Mutating a minibinder against a Prochlorococcus marinus DUF2808 protein

The target was a DUF2808 domain-containing protein from Prochlorococcus marinus, possibly a single domain of the full protein. Its site consisted mostly of strands, with some neighboring loops.

Target sequence: MEFQWDQNSGFRRLKWFQKENKNKFRNTIYFFFRPSDRNNELIKINLAIPKTFKSTLKKEKISLCKVRIGGFEDRTKCLKDIPADIEINTEESSLRSITFYPYSPIPSNKDSYAIVFKKIFNPKRSGLYQFHSYGQPKGKTVSSYLGSWTIRID

Starting minibinder, 94 residues: GIYYKLKVDIIPDKDKYRVYLTLIEIDKDKKKGKKKKKVLGKEKFSIGSENVSLEEVKKLFYKAYPYIKGMNNIDDISDFLISYLKNQGLKVIN

The binder's first strand paired with target residues M1 to Q7, its first helix lay against target M1, F3 and W5, and its second helix crossed target H132, Y134 and Y145. Every structure and outcome described here was computed, and none was measured. Each mutant was compared with the parent sequence, meaning the best design up to that point. Residues belong to the binder unless marked as the target's.

The first mutant combined K44S, K69R and Q88S. K44 had no stable contact with the target, K69 rested against target W5 and S9, and Q88 hydrogen-bonded to the backbone of target S143. The mutant scored above the starting design and became the parent sequence. S44 stayed off the interface, R69 kept the lysine's partners, and S88 only grazed target V142. The Q88 hydrogen bond was apparently dispensable, but the contacts did not explain the gain.

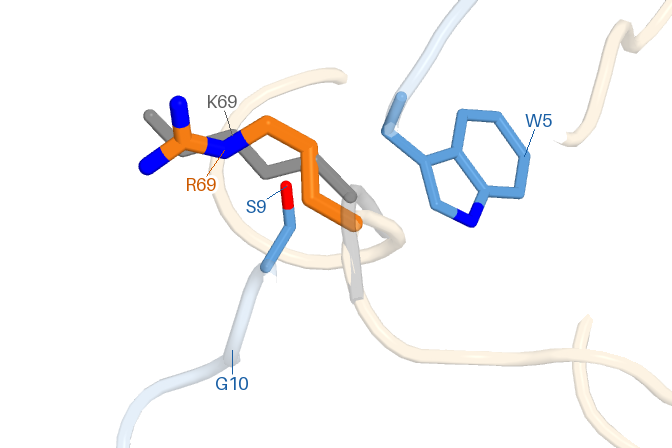
K69R beside target W5, S9 and G10, with the old side chain in gray, the new one in orange and target residues in blue. Here and below, any dashes link polar atoms that lie close in one sampled model; the text goes by what most predictions agree on, which may be fewer bonds.

S83N changed a serine in the second helix that hydrogen-bonded to target Y134 and lay against it. Predicted affinity fell sharply, and the mutation was dropped. No reliable binding mode emerged. Asparagine can also form hydrogen bonds, so its extra bulk or different geometry was the likely problem.

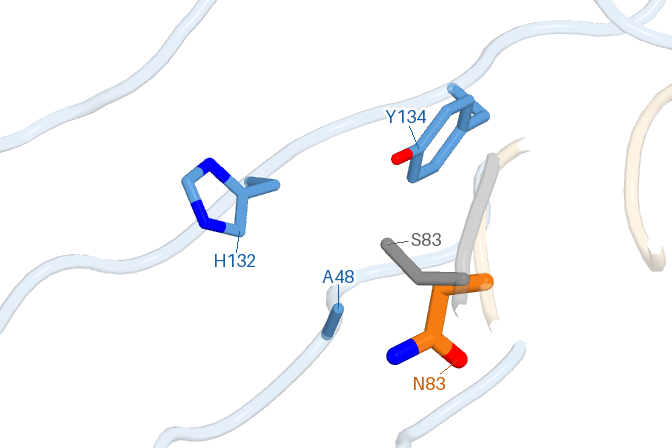
S83N with target A48, H132 and Y134.

Y4H and F80H were tried together. Y4 paired through its backbone with target W5 and touched target W5 and Q7, while F80 sat against target H132 and Y145 and made a backbone hydrogen bond to target Y134. The pair was predicted to bind much worse and was discarded. The binder could not be placed with confidence. Smaller, more polar rings may have packed poorly, though either mutation could have been responsible.

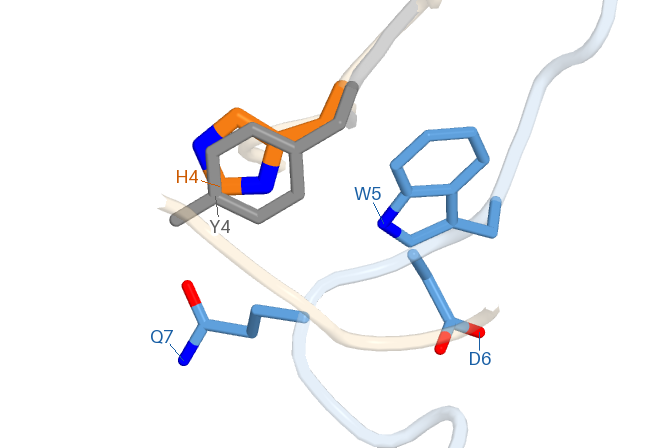
Y4H, laid onto the parent's pose, with target W5, D6 and Q7.

The next mutant carried Y67F and the reversion R69K. Y67, in the first helix, leaned on target Y145, and R69 on target W5 and S9. Predicted affinity rose, and both mutations were kept. F67 still met target Y145, and K69 touched target W5 alone. The ring at 67 seemed not to need its hydroxyl, but neither mutation could be credited separately.

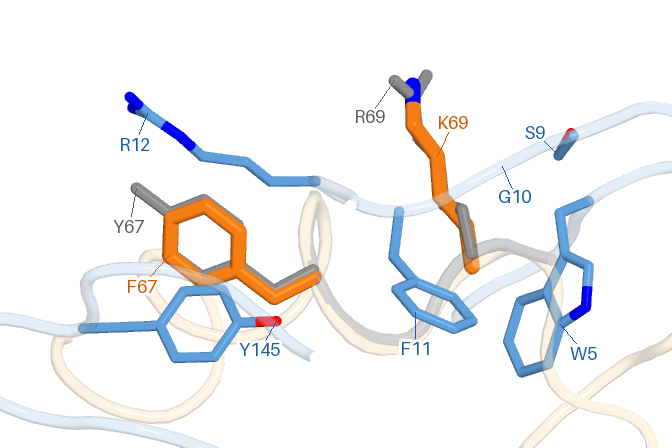
R69K and Y67F with target W5, S9, G10, F11, R12 and Y145.

D76Y and Y84G both fell in the second helix. D76 only brushed target Q130, whereas Y84 lay against target Y134 and made a backbone hydrogen bond to it. This mutant scored far below the parent sequence, which was retained. Its position on the target was uncertain. Glycine removes all side-chain packing and tends to destabilize helices, making Y84G a plausible but unproven cause.

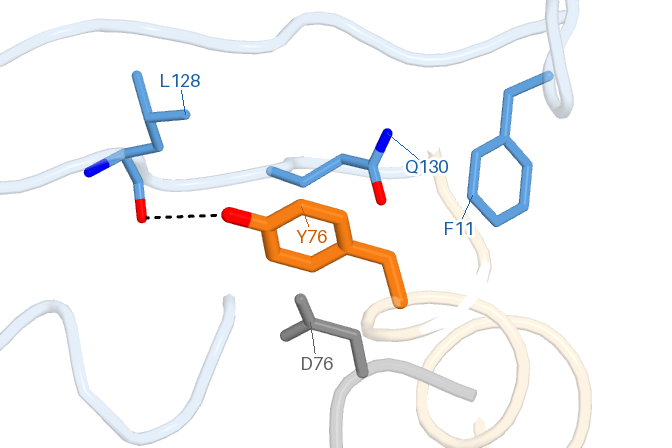
D76Y with target F11, L128 and Q130.

D76W replaced the same aspartate, with its marginal contact to target Q130, and changed nothing else. It was predicted to strengthen binding greatly and entered the parent sequence. W76 spread across target L128, Q130 and T150 and made a backbone hydrogen bond to target H132, while F67 gained a contact with target R12. The broad indole probably covered strand surface that a short, charged side chain had left exposed. Since a large ring could fit here, suspicion for the previous result shifted further toward Y84G.

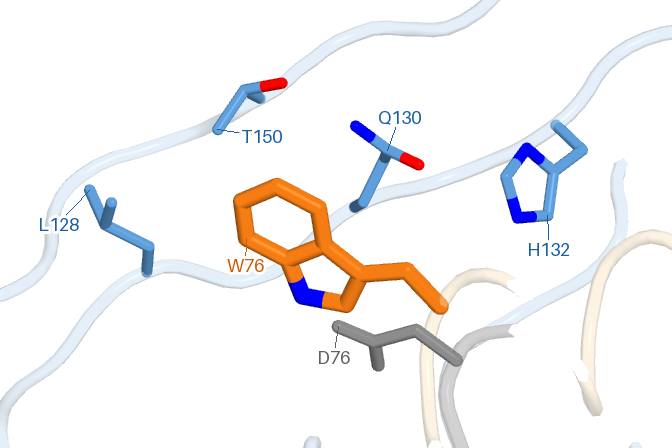
D76W with target L128, Q130, H132 and T150.

Another mutant brought together L6E, I82Y and S83N. L6 paired through its backbone with target F3 and nestled against target W5, I82 skimmed target L95, and S83 hydrogen-bonded to target Y134. The combination was predicted to bind far more weakly and was set aside. It gave no dependable model of the complex. S83N had already been damaging alone, so little could be learned about the other two mutations.

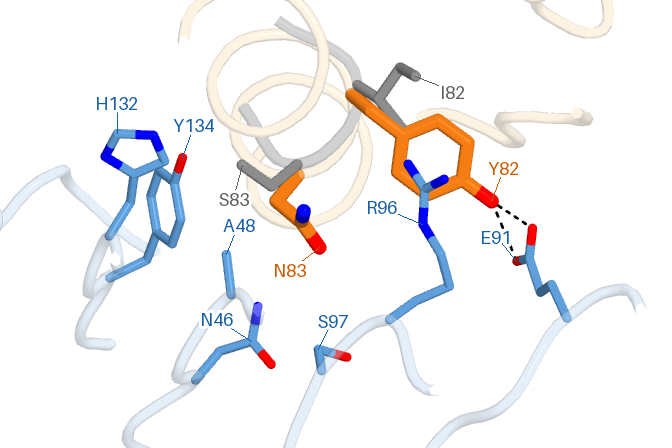
S83N and I82Y with target N46, A48, E91, R96, S97, H132 and Y134.

L6R was then tested alone, at the leucine that paired with target F3 and contacted target W5. It scored far below the parent sequence and was not kept. R6 hardly reached target W5, and the start of the strand came loose: I2 lost its backbone pairing with target Q7, Y3 its contact with target D6, and Y4 its contact with target Q7. New contacts from F67 to target F11 and from Y84 to target Y145 did not compensate. A charge seemed ill suited to this aromatic patch, which would also fit the result with L6E.

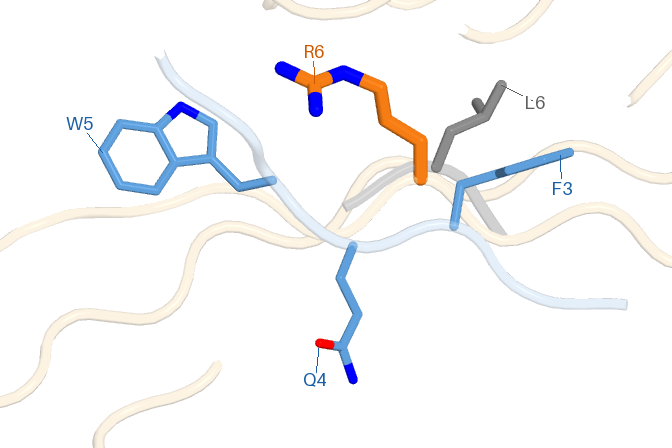
L6R with target F3, Q4 and W5.

F80V altered the phenylalanine lying among target H132, Y134 and Y145. The mutation was predicted to weaken binding severely and was rejected. No convincing complex was found. Valine probably could not span the three rings, and its branched side chain is also less favorable in a helix.

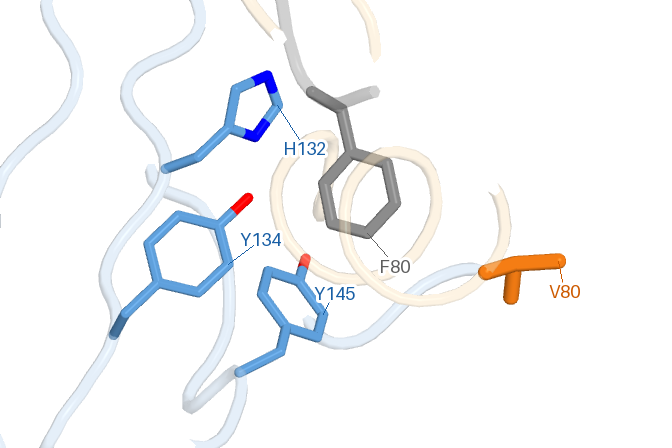
F80V, laid onto the parent's pose, with target H132, Y134 and Y145.

F61Y, F80Y and I93L were made as a set. F61 touched target M1, F80 occupied its aromatic cluster, and I93 had no lasting target contact. Predicted affinity fell steeply, so the parent sequence stood. The binding mode was unresolved. These conservative mutations may have put a hydroxyl where it had no room or partner, but their effects could not be separated.

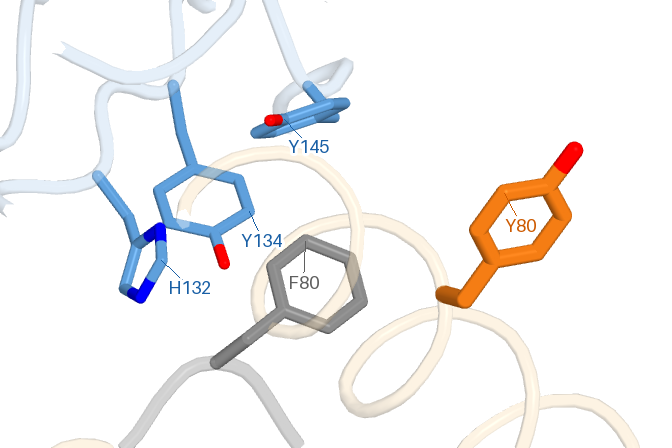
F80Y, laid onto the parent's pose, with target H132, Y134 and Y145.

S83M returned to the serine that hydrogen-bonded to target Y134. This mutant was predicted to bind much worse and was abandoned. The binder shifted on the target, M83 found no stable partner, and the backbone hydrogen bonds from K69 to target F11 and from Y84 to target Y134 disappeared. Together with S83N, this suggested that the helix sat too close to the target here for a larger side chain, whether polar or nonpolar.

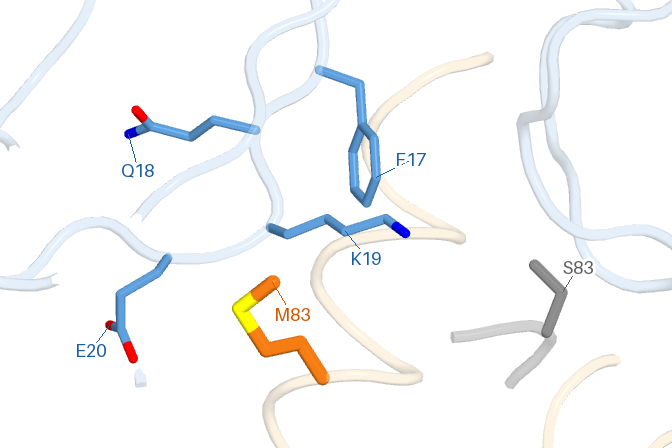
S83M, with the parent binder laid onto the new pose, beside target F17, Q18, K19 and E20.

The following mutant contained Y4L, K58A and D79S. Y4 contacted target W5 and Q7, K58 target M1, and D79 target L95. It scored well below the parent sequence and went no further. L4 kept its backbone pairing and packing with target W5 but lost target Q7. A58 scarcely met target M1, and S79 made only glancing contacts around target A48, L95 and H132. K69 also let go of target S9 and F11, and M71 lost a backbone hydrogen bond to target W5. Shrinking three side chains at once probably thinned the interface.

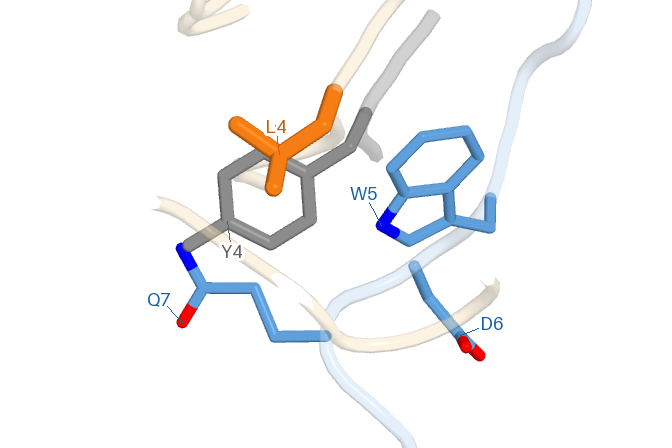
Y4L with target W5, D6 and Q7.

Y84H changed the tyrosine that rested on target Y134 and made a backbone hydrogen bond to it. Predicted affinity dropped heavily, and the tyrosine stayed. The mutant had no well-defined place on the target. As with the glycine mutant, the result suggested a need for the larger, more hydrophobic ring.

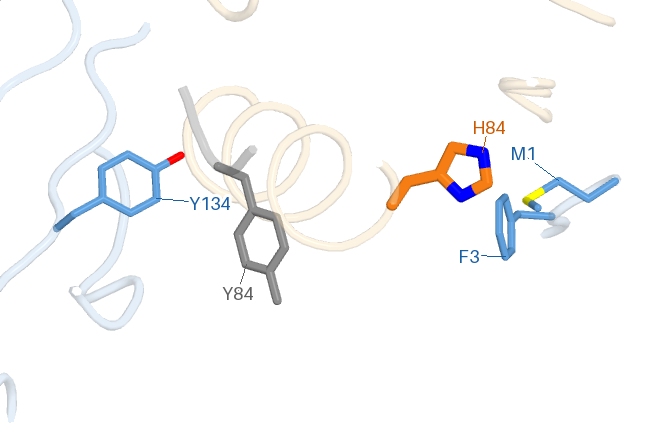
Y84H, laid onto the parent's pose, with target M1, F3 and Y134.

The reversion S44K was paired with I68Q. S44 lay away from the interface, and I68 pressed against target W5. The mutant was predicted to bind more tightly and became the parent sequence. K44 made no stable target contact, Q68 still lay against target W5, and N72 gained a hydrogen bond to that tryptophan. Meanwhile K69 lost target S9 and F11, and M71 lost its backbone hydrogen bond to target W5, so those contacts were apparently not essential. A polar rearrangement around the tryptophan may have helped, though I68Q was never tested alone.

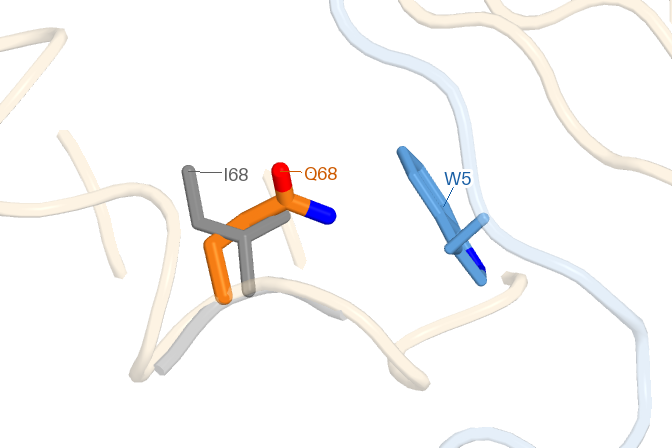
I68Q with target W5.

G70P, M71F and D79E were introduced together. G70 lightly touched target W5 and the S9 to F11 loop, M71 lay against target F11 and H132, and D79 against target L95. The mutations were predicted to weaken binding greatly and were not adopted. No trustworthy placement was obtained. Proline may have distorted the binder's loop, or phenylalanine may have crowded it, but the cause remained open.

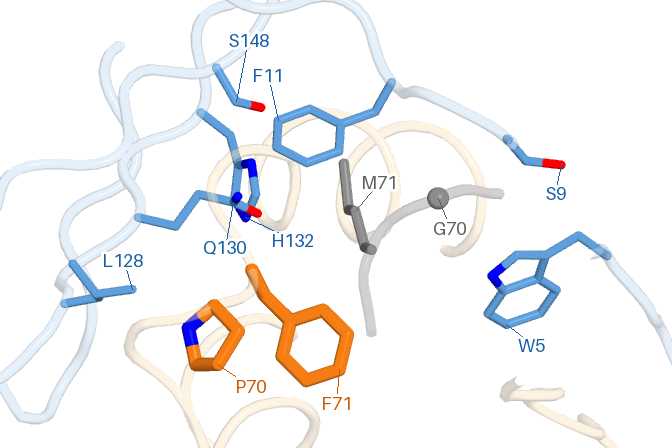
M71F and G70P, laid onto the parent's pose, with target W5, S9, F11, L128, Q130, H132 and S148.

The best design overall was the one produced by S44K and I68Q. It scored far above the starting design, had a confidently predicted interface, and differed from the start by Y67F, I68Q, D76W and Q88S.

Final sequence: GIYYKLKVDIIPDKDKYRVYLTLIEIDKDKKKGKKKKKVLGKEKFSIGSENVSLEEVKKLFYKAYPFQKGMNNIDWISDFLISYLKNSGLKVIN

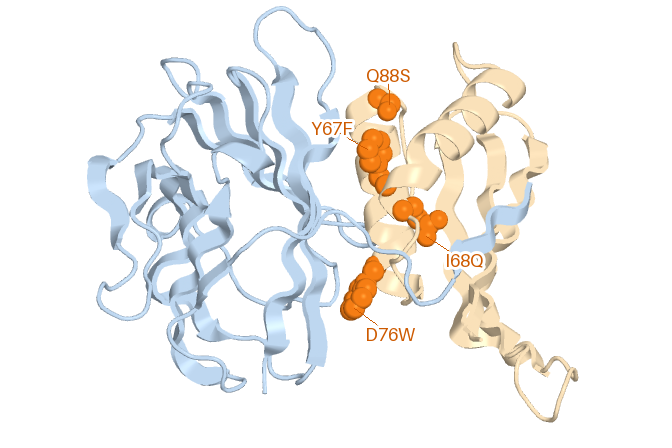
The final complex, with the target in pale blue, the binder in pale orange and side chains that differ from the start as orange spheres.

For this target, the predictions favored a strand that paired through binder positions 2, 4, 6 and 8 with target Q7, W5, F3 and M1, with a hydrophobic leucine at 6 beside target W5. Along the second helix they favored tryptophan at 76 over target L128, Q130 and T150, the only gain traced to a single mutation. They also favored phenylalanine at 80 among the target's rings, and a small serine at 83 and a tyrosine at 84 against target Y134. With weaker support, from combined mutations, they favored keeping tyrosine at 4 and accepted phenylalanine at 67, glutamine at 68 and serine at 88. The changes they argued against were a charge at 6, a larger side chain at 83, and a smaller or more polar one at 80 or 84.